Side-chain chemistry of a minibinder against a Methylococcaceae globin

A helical protein surface that mixes nonpolar, polar and charged side chains poses a chemical problem: a binder must cover the nonpolar groups without stripping water from polar ones and leaving them unpaired. The target here is such a surface on a globin from Methylococcaceae, and the binder is a helical protein of 67 residues. All structures and effects of mutation are computed predictions, not measurements.

Target sequence: MNQFNDSFERCINDPLFLDQFYEVFLSSSDEISGMFTDTDMGTQKAMLMTSLVYMSRAHKGSLASIAEKHNKHNLNINPYLYALWLDSLIAAAKSIDPLFDDMTERLWRETLQQGIDFMVSQYD

Starting binder sequence: MPFDTARIVRKILARAKESDPKVRKVYREGARRMLKNFEEEYRNDPNGPYGPENKKSIAFLRKFLKE

Backbone model:
């Protein structure tokens, strides 16, 4: 609970966090790197940062507002790739957060997966 | 203990203010979406455990978007 929040805040406060995420994410699949060939990474990081705030609250009672029209387009990725996206984010968090342990990883996965699952379940 | 979204929102908005204009425009679009969602959430549950932090987040976002 608070352990996730503290870890998340430590990560978003580090300017290298999103750089690490995209380094891992883009290297995980040729399909993914191809999707970002012409993308401005500065704007992409800004979009991700704002989306992560939504997802960090997905399990708290605002799921309906998250599900409106902010699904895959807020993440700017195909739903097929959510698993790679999550794995890449966890890897970046591990590299950034000096206090990242097994419990922290479990909390990150549970928190973000609930948001992903809810958005996918509401997608037509 | 409730998640302190308002502290995180404030930090994100500070980063947005230090960004070049193209990146700042994207933060403004994200801020508009956050504001809409937090206003709806507050409207639906103003006296719940997240009411105070939602109110603070809304104030931060409104101020940022007026600039």

Each mutant is made from, and compared with, the best design so far. Globin residues are marked as the target's, and all others belong to the binder.

The first mutant combines I8V and E40S, and the predicted verdict is neutral for binding. In helix 1, I8 lies against target F8 and I12, whereas the shorter valine keeps only target I12. In helix 2, E40 merely grazes target S65, so serine has little to lose. Neither mutation is kept.

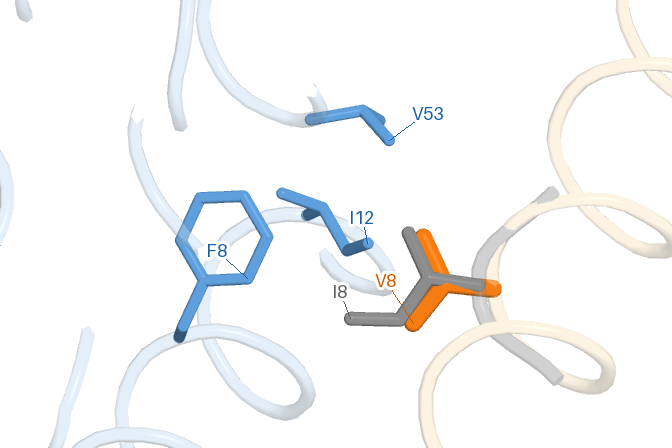
I8V beside target F8, I12 and V53, with the old side chain in gray, the new one in orange and target residues in blue. Here and below, any dashes link polar atoms that lie close in one sampled model; the text goes by what most predictions agree on, which may be fewer bonds.

R33N neither helps nor hurts predicted binding. The helix 2 arginine rests on target H70 and hydrogen-bonds to target N74, while asparagine makes a backbone hydrogen bond with target Y54. M34 gains contact with target T50 and T5 loses its hydrogen bond to target R57, so gains and losses may cancel. R33 stays.

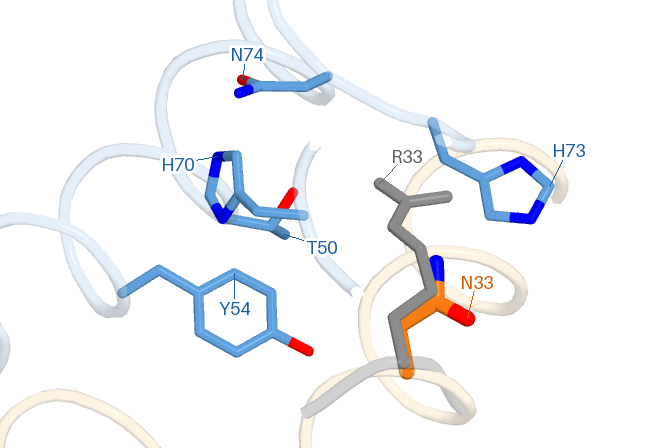
R33N with target T50, Y54, H70, H73 and N74.

Computed against the starting design, R33K is flat for binding. Lysine also gives up the arginine's partners and leans on target Y54, and M34 again reaches target T50. The original contacts of R33 thus seem replaceable, but the mutation is not adopted.

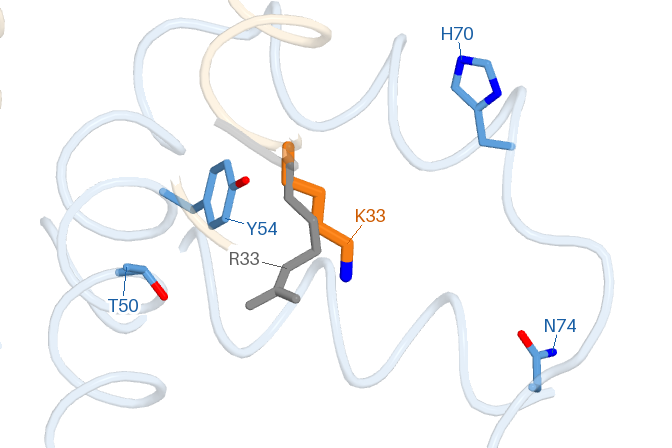
R33K with target T50, Y54, H70 and N74.

The mutant with D4N and N37D is predicted to perform better than the starting design. In helix 2, N37 only skims the target, whereas aspartate hydrogen-bonds to target Y54 and H70, both suitable donors for a carboxylate. In the N-terminal loop, D4 has no lasting contact, and asparagine approaches target N5 and E9, perhaps because it is not repelled by the glutamate. Neither mutation can be credited alone, and both are carried forward.

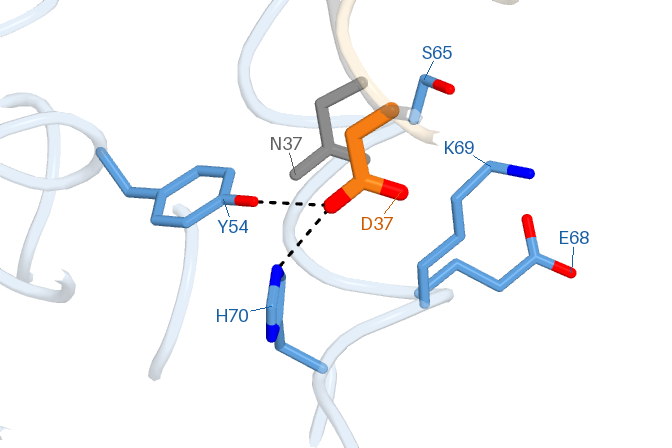
N37D with target Y54, S65, E68, K69 and H70.

With F3V and R15K, the modelled complex holds about as before. The loop residue F3 spans target F4, N5, F8, S56 and R57, of which valine retains only N5. In helix 1, lysine loses the R15 hydrogen bond to the backbone of target I12 and scarcely reaches target M49. The contacts do not explain why these losses are tolerated. Neither mutation is kept.

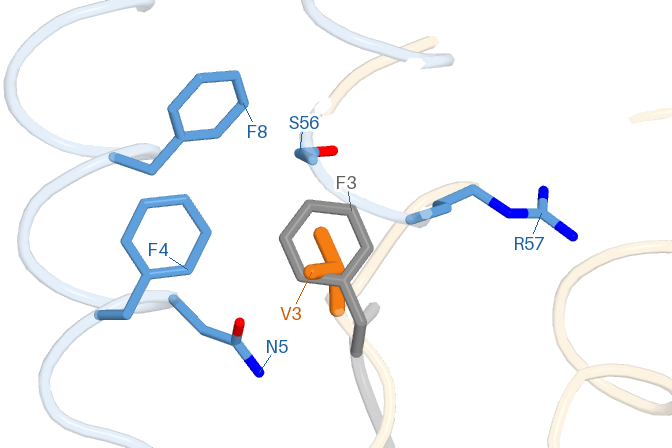
F3V with target F4, N5, F8, S56 and R57.

For N54I, the predicted verdict is stabilizing. Both side chains in helix 3 only brush target R57, so local contacts do not account for the gain. The effect may be indirect: N4 now hydrogen-bonds to target E9 and the backbone of target N5, while F3 leaves target F4, N5 and F8. N54I is retained.

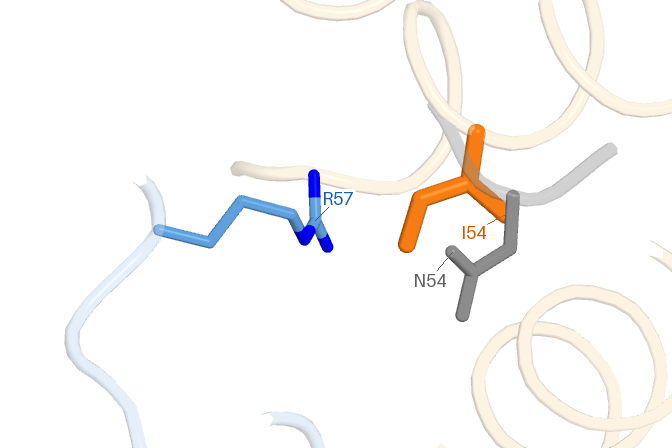
N54I with target R57.

N4L hurts predicted binding severely. Leucine finds nonpolar partners in target F8 and V53, but its side chain cannot make the asparagine's hydrogen bonds to target N5 and E9. T5 also loses its bond to target R57. Polar pairing appears to be worth more here than added hydrophobic contact, and N4 stays.

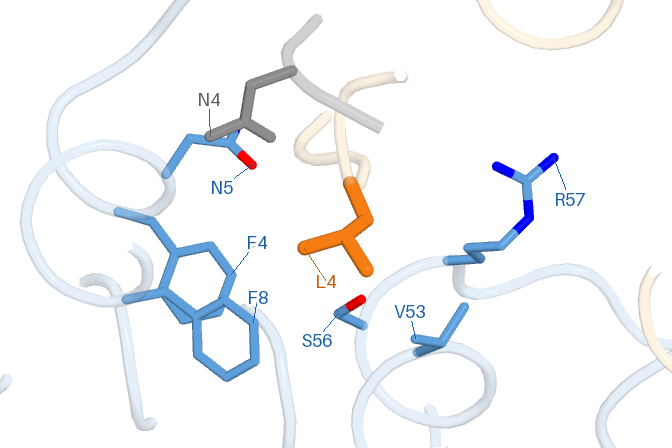
N4L, with the old binder laid onto the new pose, beside target F4, N5, F8, V53, S56 and R57.

Computed against the best design so far, V26Y with D37F is strongly negative for binding. Beforehand, V26 in helix 2 sits against target T43, A46 and M47, and D37 hydrogen-bonds to target Y54 and S65. The mutant cannot be placed reliably on the target, so its contacts are unknown. Crowding by either ring or loss of the aspartate's bonds could be responsible. Both mutations are discarded.

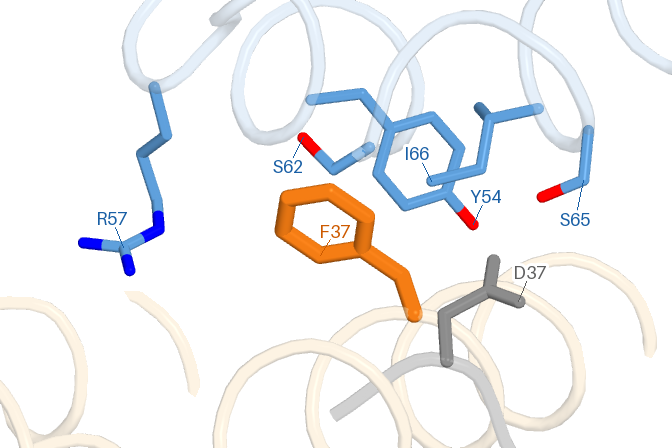
D37F with target Y54, R57, S62, S65 and I66.

The mutant with T5N and Y27L is expected to perform worse than the best design so far. T5 in helix 1 lies against target R57 and hydrogen-bonds to it, whereas asparagine finds no stable partner, and the neighbouring N4 loses its hydrogen bonds too. In helix 2, tyrosine and leucine both touch target A46. The visible losses are near the N-terminus, but either mutation could contribute, and neither is kept.

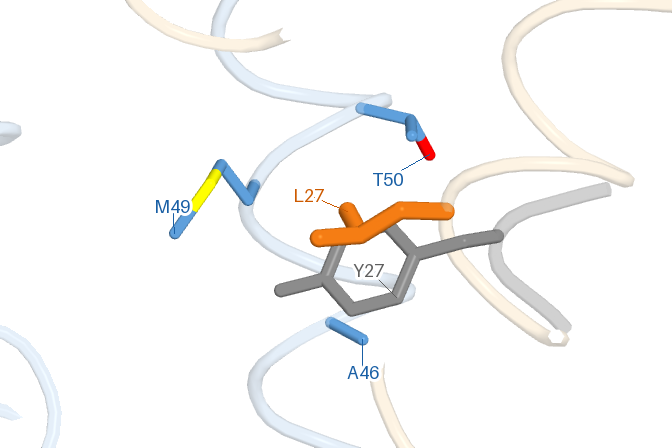
Y27L with target A46, M49 and T50.

With R7Y, the modelled complex weakens. Tyrosine in helix 1 still lies against target E9 but cannot replace the arginine's salt bridge. K11 gains a hydrogen bond to target N13, while N4 loses its bond to the backbone of target N5. The missing charge pair is a plausible cause, and R7 stays.

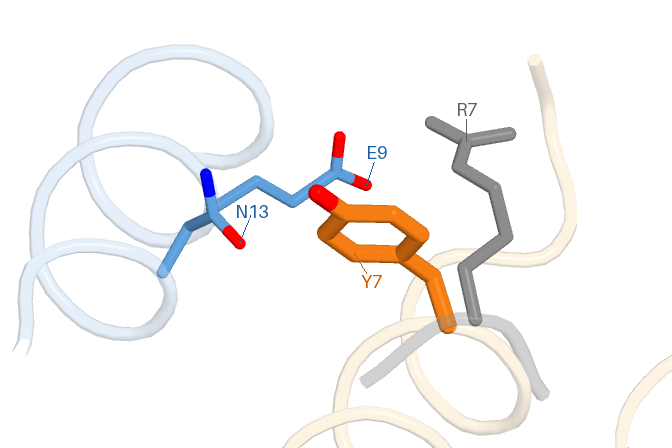
R7Y with target E9 and N13.

For I12M in the binder's helix 1, the predicted verdict is stabilizing. Both side chains contact target M49, but R15 now also reaches target L18 and hydrogen-bonds to the backbone of target D14, while V26 leaves target M47. The flexible, unbranched methionine may let the helix settle more favorably. I12M is carried forward.

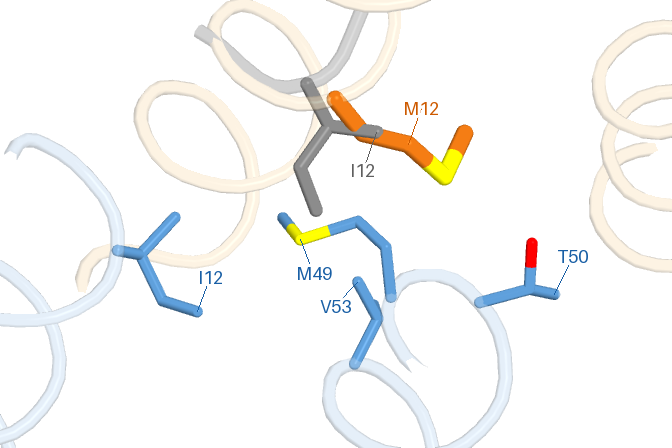
Binder I12M with target I12, M49, T50 and V53.

G30A neither helps nor hurts computed binding. Glycine in helix 2 hardly meets target T50, and the added methyl group rests against it. There seems to be room for alanine but no clear reward, so G30 remains.

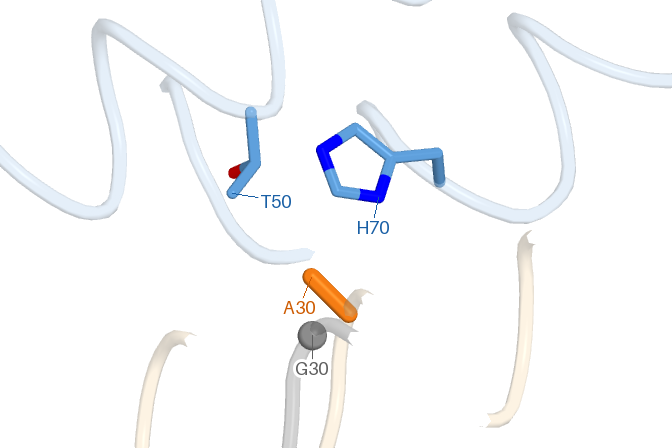
G30A with target T50 and H70.

Computed against the best design so far, R7K with Y27L is strongly negative for binding. Lysine preserves the salt bridge to target E9 but not the arginine's packing. Y27 at this stage touches target A46 and M49, and leucine keeps only the alanine. R15 also loses target L18 and its bonds to the target backbone. The pairing leaves each mutation's share unresolved, and both are dropped.

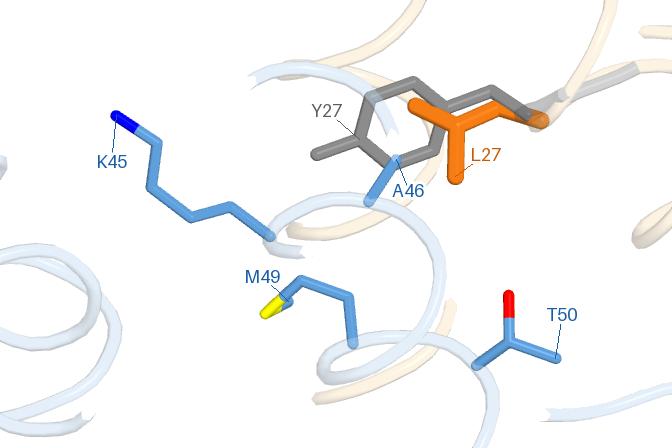
Y27L with target K45, A46, M49 and T50.

The mutant with P2K and E40L is predicted to perform better than the best design so far. The loop proline has no lasting contact, whereas lysine lies against target N2, makes a backbone hydrogen bond with target N5 and forms a salt bridge with target D6. Position 40 has no steady partner before or after. The contacts point to K2, although its effect is not isolated, and both mutations are retained.

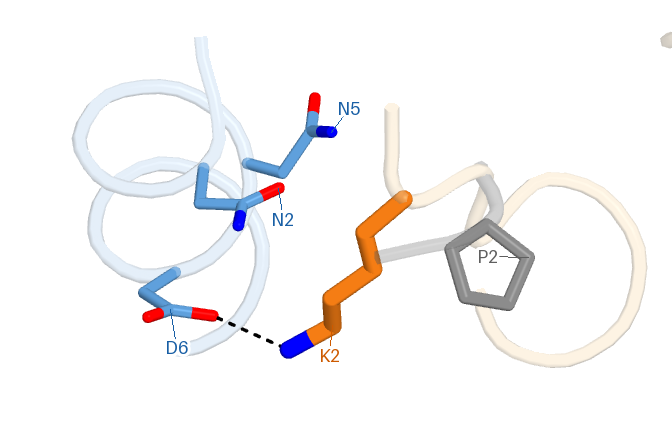
P2K with target N2, N5 and D6.

With Y27L alone, the modelled complex weakens greatly. Leucine again keeps target A46 and loses target M49. Further away, I8 and M12 leave target V53 and K2 loses its salt bridge, which suggests that the tyrosine helps seat the whole binder. Y27L may therefore have contributed to both earlier declines involving it, and Y27 stays.

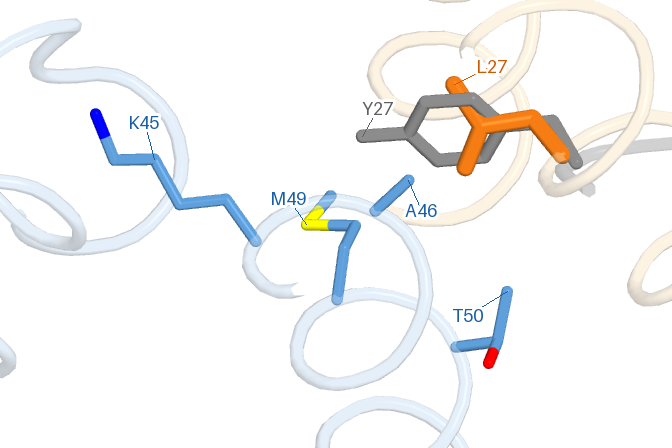
Y27L with target K45, A46, M49 and T50.

For V26I, the predicted verdict is neutral. Isoleucine touches target T43 and A46 just as valine does, and Y50 gains contact with target K60. A slightly larger branched side chain appears to fit without benefit, and V26 is kept.

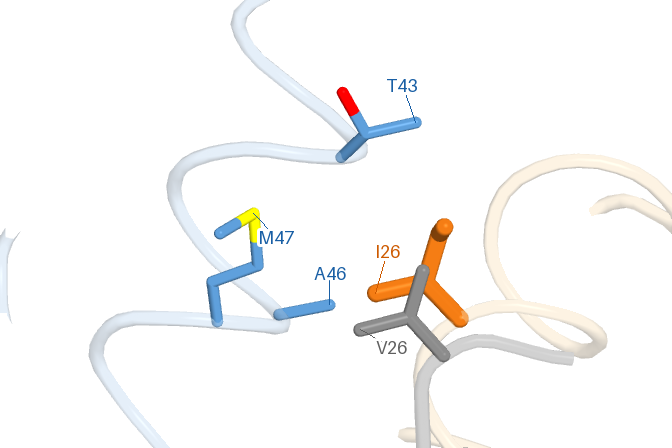
V26I with target T43, A46 and M47.

The best design overall carries P2K, D4N, I12M, N37D, E40L and N54I. It is predicted to bind far better than the starting design, and its interface is modelled with confidence.

Final binder sequence: MKFNTARIVRKMLARAKESDPKVRKVYREGARRMLKDFELEYRNDPNGPYGPEIKKSIAFLRKFLKE

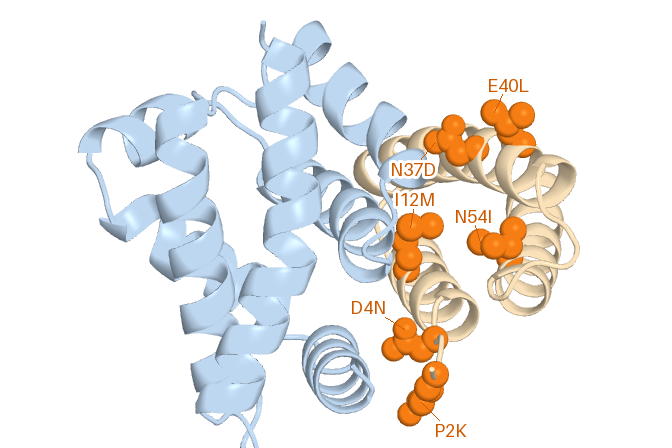
The final complex, with the target in pale blue, the binder in pale orange and side chains that differ from the start as orange spheres.

The predictions favor a nonpolar center in which I8, M12, Y27 and M34 together cover target F8, I12, A46, M49, T50 and V53. Methionine is preferred to isoleucine at position 12, and tyrosine is strongly preferred to leucine at position 27. Valine or isoleucine suits position 26, beside target T43 and A46. Isoleucine is also favored over asparagine at position 54, despite little direct contact.

Around this center, the predictions favor matched polar groups: positive side chains at positions 2 and 7 facing target D6 and E9, asparagine at position 4 bonding to target N5 and E9, threonine at position 5 against target R57, and aspartate at position 37 bonding to target Y54 and S65. Support for positions 2, 5 and 37 comes only from contacts and paired mutations, while position 33 accepts arginine, lysine or asparagine. The predictions disfavor trading hydrogen bonds or a salt bridge for nonpolar contact, as in N4L and R7Y, introducing aromatic rings at positions 26 and 37 together, and replacing Y27 with leucine.